Shaping a minibinder against a streptococcal flavoprotein

Our target is a flavoprotein from Streptococcus: MDKKNLLVLVTGSVGASNVDTYLYYIKKFYNVKVILSENSKKFISKELISYFCDKVYDEIFVEEVVPHVFLPYESDLLLILPATANVIGKIANGIADDLVTATVLNFNKKIIFCPNMNSTMWDNHIVQRNVSILKELGHIFLFESKKTYEVGLRKAIDSTCSMLQPQSLVKELIKLENIVLEEGH

Our starting binder has 66 residues: LFSEDEEPIGEPMPDPDKPEKNGKQPWFVKYFDKKENKVYIRFFLKDINTGEKEIIEDELVYPVKR

Structure prediction before any mutation:
Amino acid sequence: MDKKNLLVLVTGSVGASNVDTYLYYIKKFYNVKVILSENSKKFISKELISYFCDKVYDEIFVEEVVPHVFLPYESDLLLILPATANVIGKIANGIADDLVTATVLNFNKKIIFCPNMNSTMWDNHIVQRNVSILKELGHIFLFESKKTYEVGLRKAIDSTCSMLQPQSLVKELIKLENIVLEEGH
Amino acid sequence: LFSEDEEPIGEPMPDPDKPEKNGKQPWFVKYFDKKENKVYIRFFLKDINTGEKEIIEDELVYPVKR
């Protein structure tokens, strides 16, 4: 039986700097294609990502095709890793002003969000309202709360919104396939 | 680890959410059961010394539709 097609959207937070490690484990179970946001390129290079997936997209037009239309059509699963407060807010409000958000709005299945942001942002009522909107639509959020050092606050804090460990994320993706794949695919 | 009707999908992977205990490490793997036409996640223990594997449980992921 063939591997499912997973589209991974990478947006710009500190967690993006480790996405290559996540892709190493993810590609063991999925056929992986990646979309990089412009802001994610500040944390990880397109060249590095290309070693861990089948193809990387970062442009609205590639050769005569429109990636934000064909990629969601051919994909079984869509994962946003990491998902910033920015991308969560745009999607919750129907904004499609870049390759990432246009791709998401062309995907008609449940989306898996891996949020990554500091506790100040995560605890903000505006962010949580946007998260609730997406959850009410049936979308899924995978994250863990960790005690981390906040550089801007110069102290360790609880409840930072962090990405799951790579292998834990893969395990959860497999478990979620029954919910995300329409009607038992 | 698999019967003749069971096809692995991808590779077995250590489960970091469960501790190693008594020299046995928890792992998981995805597989397709050809007889049932269903996809499962299999949880198993791997003995770190012998490599011997003991299935703990299978969890249904989805039935395959035609």

The site is mostly helical. The target offers hydrophobic surface at Phe29, Val170, Ile174 and its N-terminal Met1, among the charges of Lys28, Lys171, Lys175 and Glu177. The binder meets it with four strands and a long loop.

The structures and outcomes we will discuss are all computed, and none is measured in a laboratory. We compare each variant with the parent, the best design so far, and carry its substitutions forward only if it does better.

Once E7T and V61E are introduced, the design is predicted to bind far more weakly. In the parent, Glu7 hydrogen-bonds to the backbone of target Met1, and Val61 rests against target Ile174 and Glu177. The variant cannot be placed reliably. A new carboxylate beside Glu177 may be repelled, though either substitution could be responsible.

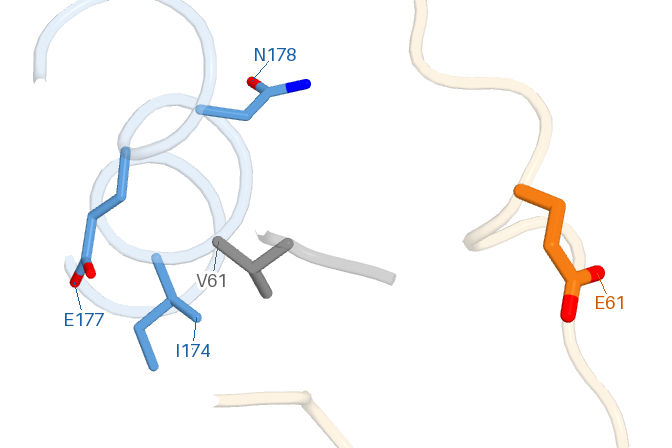
V61E laid onto the parent's pose, with the old side chain gray, the new one orange, and target Ile174, Glu177 and Asn178 blue. In every panel, a dashed line is a polar contact in that particular model; the discussion ignores those that don't recur across predictions.

The Y62R and P63V changes help predicted binding, giving us a new parent. On strand 4, Arg62 gives up tyrosine's contact with target Met1, keeps Glu177, Asn178 and Leu181, and adds a salt bridge to Glu177. That bridge plausibly outweighs the like charge of nearby target Lys4. Position 63 makes no steady contact either way, but may contribute indirectly.

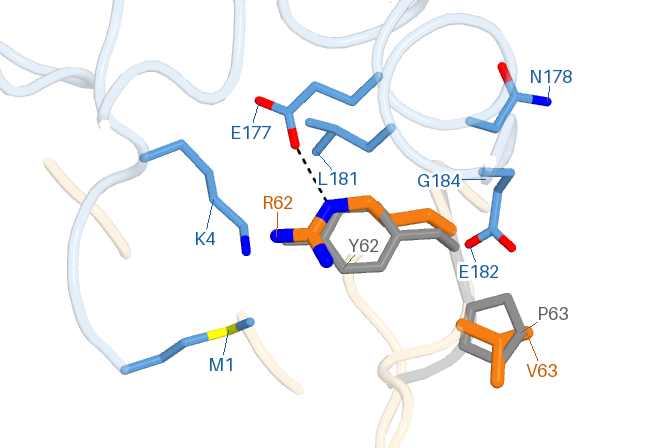
Y62R and P63V, with target Met1, Lys4, Glu177, Asn178 and Leu181.

With R62A, the binder is expected to hold the target far less avidly. Alanine can neither bridge to target Glu177 nor reach along Asn178 and Leu181, and the binding mode becomes uncertain. We can infer that a long side chain matters here.

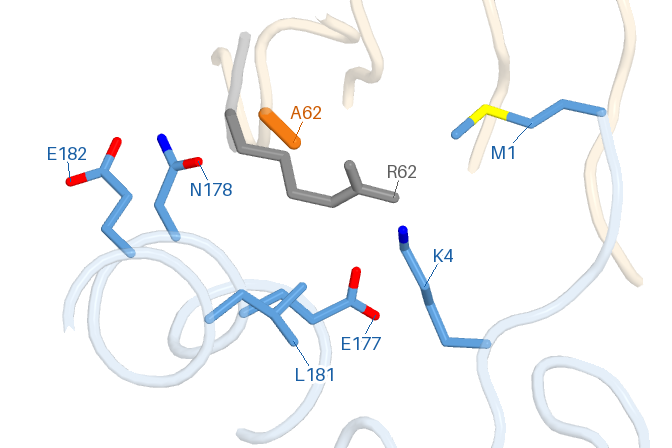
R62A, with target Glu177, Asn178 and Leu181.

Once E11S and I41F are in place, predicted binding weakens. In the loop, Ser11 loses glutamate's salt bridge to target Lys28. On strand 3, Phe41 reaches beyond target Ile174 to Lys171 and Lys175, while binder Asp17 loses its hydrogen bond to target Ser168. The added packing apparently does not repay such losses.

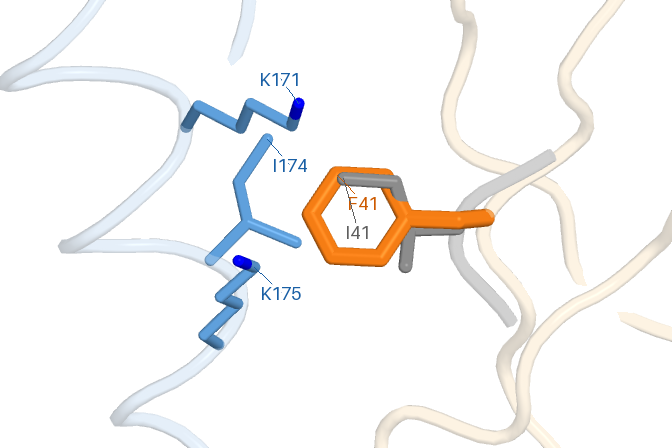
I41F, with target Lys171, Ile174 and Lys175.

The G10E and P16L changes, both in the loop, hurt modelled binding. Glu10 presses against target Lys28 and Phe29, which glycine only grazes, and Leu16 keeps target Gln167 but loses Ser168. Binder Glu7 and Ile9 let go of Met1, and the bridge from binder Glu11 to Lys28 breaks, suggesting a displaced loop.

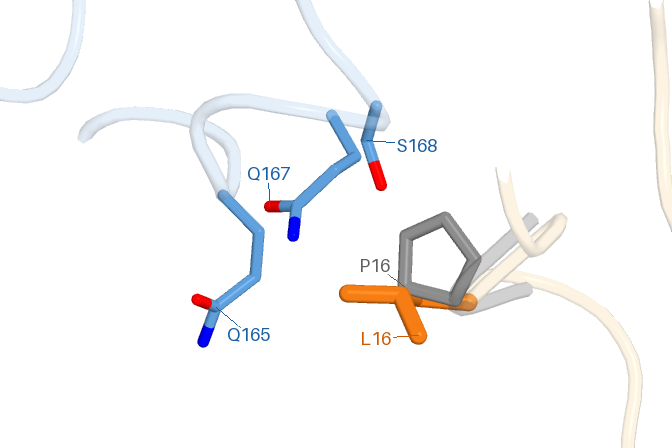
P16L, with target Gln165, Gln167 and Ser168.

With F28Y and R62K, we expect far less avid binding. The parent's Phe28, on strand 2, lies against target Lys171, but the variant has no dependable placement. The added hydroxyl may fit poorly, or lysine may be a poor stand-in for arginine at target Glu177. This pair cannot tell us which.

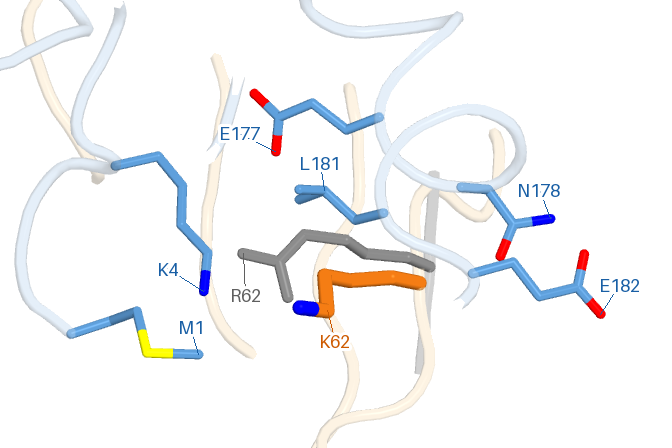
R62K, with target Lys4, Glu177, Asn178 and Leu181.

Once P16T and I41L are introduced, the design becomes a tighter binder in prediction, and we keep both. Thr16 holds target Gln167 but not Ser168. Leu41 retains target Ile174 and adds Lys175, which also gains a salt bridge from binder Glu59. Leucine's different branching may seat the sheet better, although we cannot divide the credit.

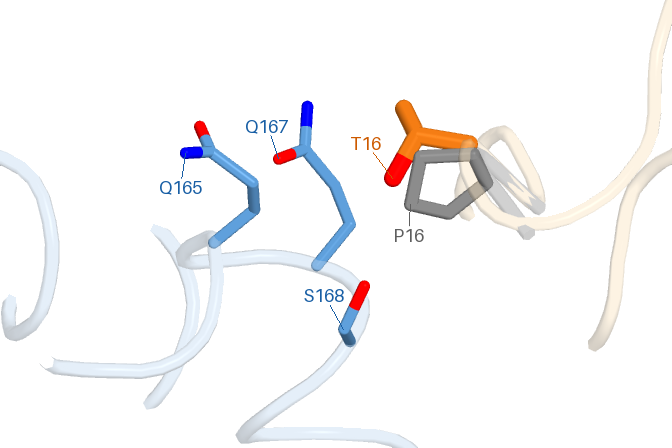
P16T, with target Gln165, Gln167 and Ser168.

The G10A change hurts predicted binding badly. The new methyl group settles against target Lys28 and Phe29, yet binder Glu11 and Glu59 lose their bridges to Lys28 and Lys175. The Glu11 bridge also disappears in the earlier G10E variant, so the loop probably needs glycine's small size or backbone freedom.

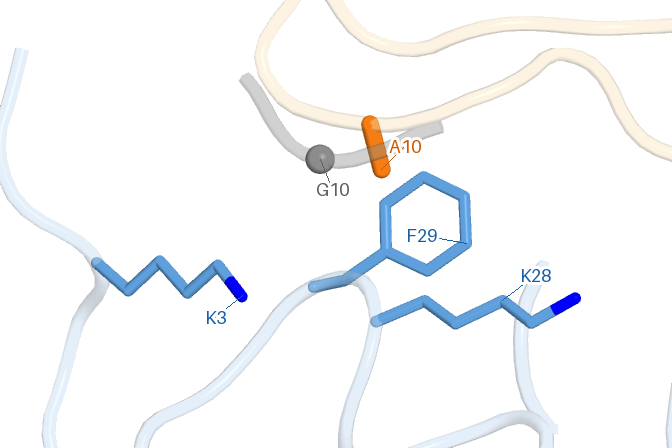
G10A, with target Lys3, Lys28 and Phe29.

With F28Y alone, the binder is predicted to bind less avidly. Tyr28 gains hydrogen bonds to the target backbone at Gln167 and Lys171 but loses target Phe29, and binder Met13 comes away from target Val170. Hydrophobic packing seems worth more here than new hydrogen bonds.

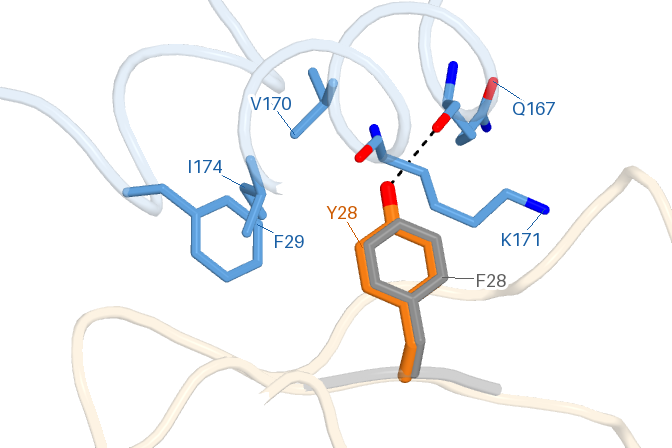
F28Y, with target Phe29, Gln167, Val170 and Lys171.

Once E59R is introduced, computed binding becomes far weaker. On strand 4, a salt bridge to target Lys175 gives way to two neighboring positive charges. Repulsion is the natural reading, and new loop contacts with target Lys3 and Lys28 do not compensate.

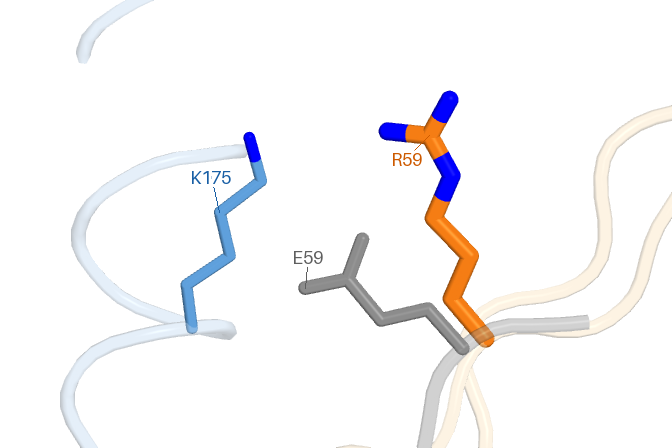
E59R, with target Lys175.

The E54K change helps predicted binding and joins the parent. Neither side chain at this strand 4 position steadily touches the target. Elsewhere, binder Ile9 gains target Lys3, and binder Glu11 makes a backbone hydrogen bond with Lys28. Binder Asp17 trades its bonds to Ser168 and Lys171 for one to Gln167. These distant shifts do not clearly explain the gain.

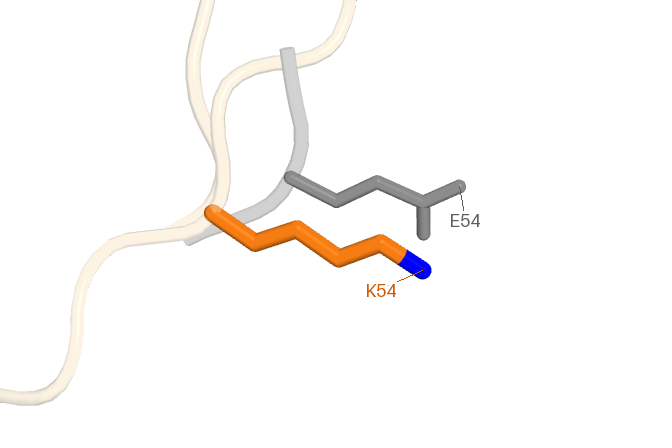
E54K, with no target residue near enough to draw.

With I9N, the binder is expected to bind far less avidly. The parent's Ile9, in the loop, lies against target Met1 and Lys3, whereas the variant finds no convincing position. A polar amide probably cannot replace that hydrophobic contact.

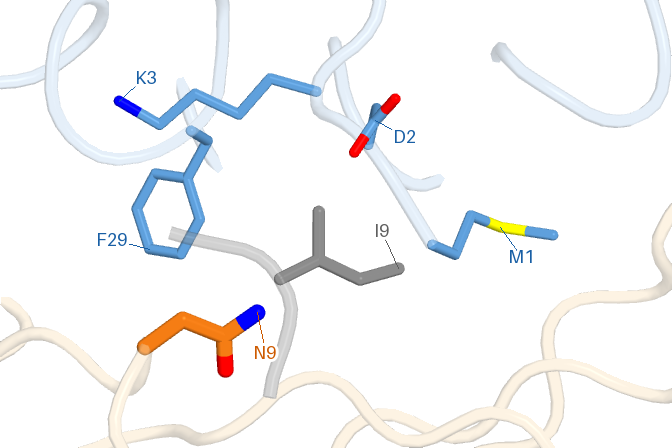
I9N laid onto the parent's pose, with target Met1, Asp2, Lys3 and Phe29.

Once E36T and V39L are made, predicted binding is much weaker. Loop position 36 has no steady contact before or after. On strand 3, Leu39 leans on target Met1, which valine only brushes, while binder Ile9 loses target Lys3. Crowding at the target's N-terminus is possible, but the contacts hardly explain so large a drop.

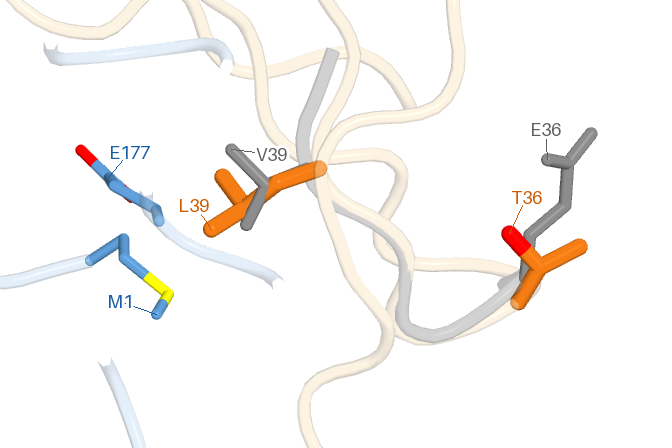
V39L and E36T, with target Met1 and Glu177.

The G10E and F28Y changes together hurt modelled binding severely, leaving the binder's placement unresolved. In the parent, Gly10 skims target Lys3 and Lys28, and Phe28 nestles among target Phe29, Val170 and Lys171. The result agrees with our earlier losses at both positions.

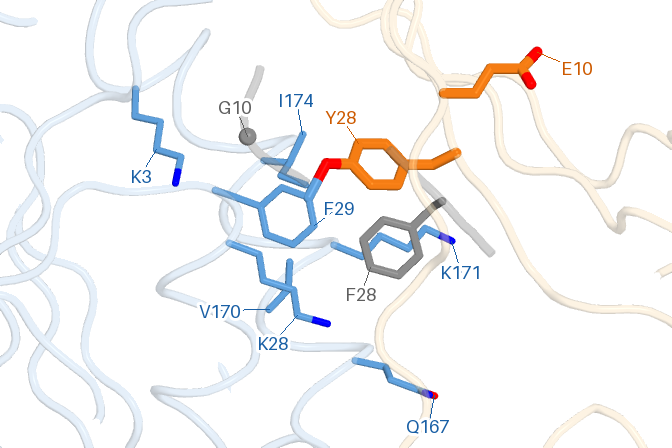
F28Y and G10E, with target Lys3, Lys28, Phe29, Val170 and Lys171.

With E7D and E59D, the prediction is far less avid binding. Both residues keep their charge but shorten by one methylene. Asp7 loses the hydrogen bond to target Met1, and Asp59 loses the bridge to target Lys175. Reach appears to matter at one or both positions.

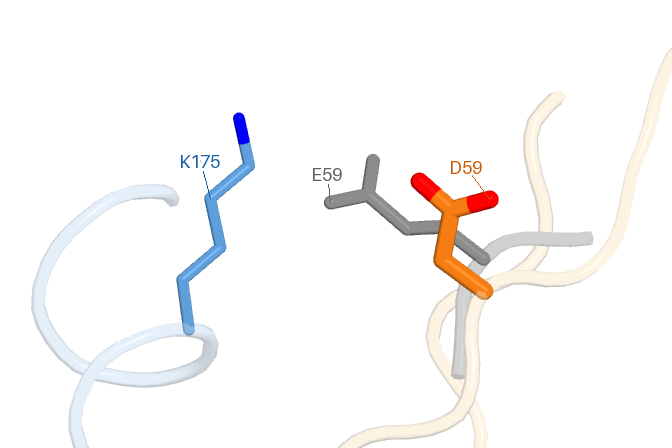
E59D, with target Lys175.

Once D15S and T16F enter the loop, the design is predicted to be a much weaker binder. Ser15 gives up aspartate's packing and salt bridge with target Lys171, while Phe16, like threonine, only grazes target Gln167. The lost charge pair is the likelier cause, though it is not tested alone.

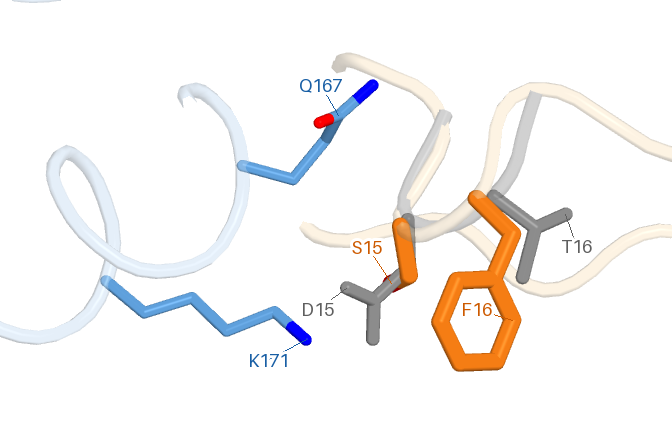
D15S and T16F, with target Gln167 and Lys171.

The K30R and L41M changes greatly hurt predicted binding. The parent's Lys30, on strand 2, lies across target Phe29 and Ile174 and bridges to Glu177, while its Leu41 meets Lys171 and Ile174. The variant yields no trustworthy complex. Since charge and hydrophobic character are largely preserved, shape may be the issue.

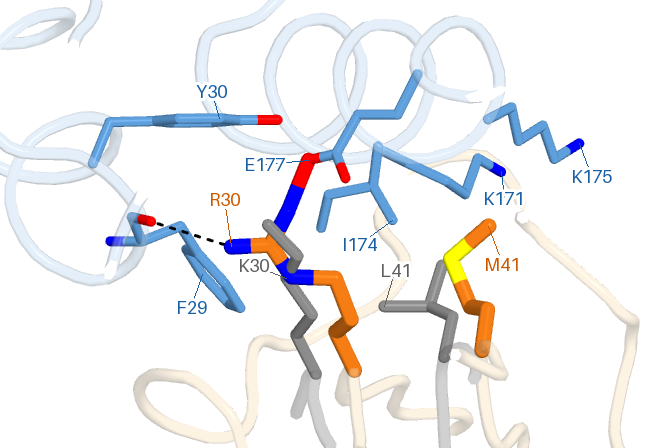
K30R and L41M, with target Phe29, Lys171, Ile174 and Glu177.

Our best design therefore carries P16T, I41L, E54K, Y62R and P63V. Its interface is confidently modelled, and it is predicted to bind far better than the starting design.

Here is its sequence: LFSEDEEPIGEPMPDTDKPEKNGKQPWFVKYFDKKENKVYLRFFLKDINTGEKKIIEDELVRVVKR

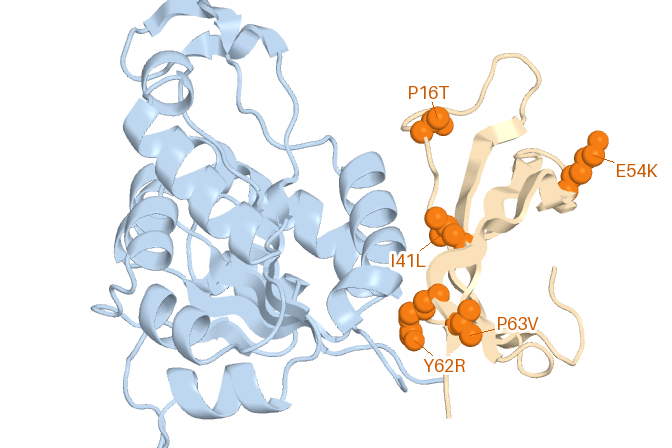
The final complex, with the target pale blue, the binder pale orange, and side chains that differ from the start as orange spheres.

So what does this target want? The predictions favor a hydrophobic center, with binder Phe28 against target Phe29 and Val170, Leu41 and Val61 against Ile174, and Ile9 off to the side at Met1. Binder Met13 also packs broadly, though no variant tests it.

Around that center, they favor complementary charges with enough reach: binder Glu11, Asp15 and Glu59 for target Lys28, Lys171 and Lys175, respectively, and binder Lys30 and Arg62 for target Glu177, with Arg62 also reaching Glu183. They also favor keeping binder Glu7 at the Met1 backbone, Gly10 in the loop and, for unclear reasons, Lys54.

The predictions argue against a side chain at binder position 10, a polar amide at 9, a hydroxyl at 28, a positive charge at 59 or truncation at 62. Even conservative substitutions deserve caution, because a new contact here often comes at the cost of an existing one.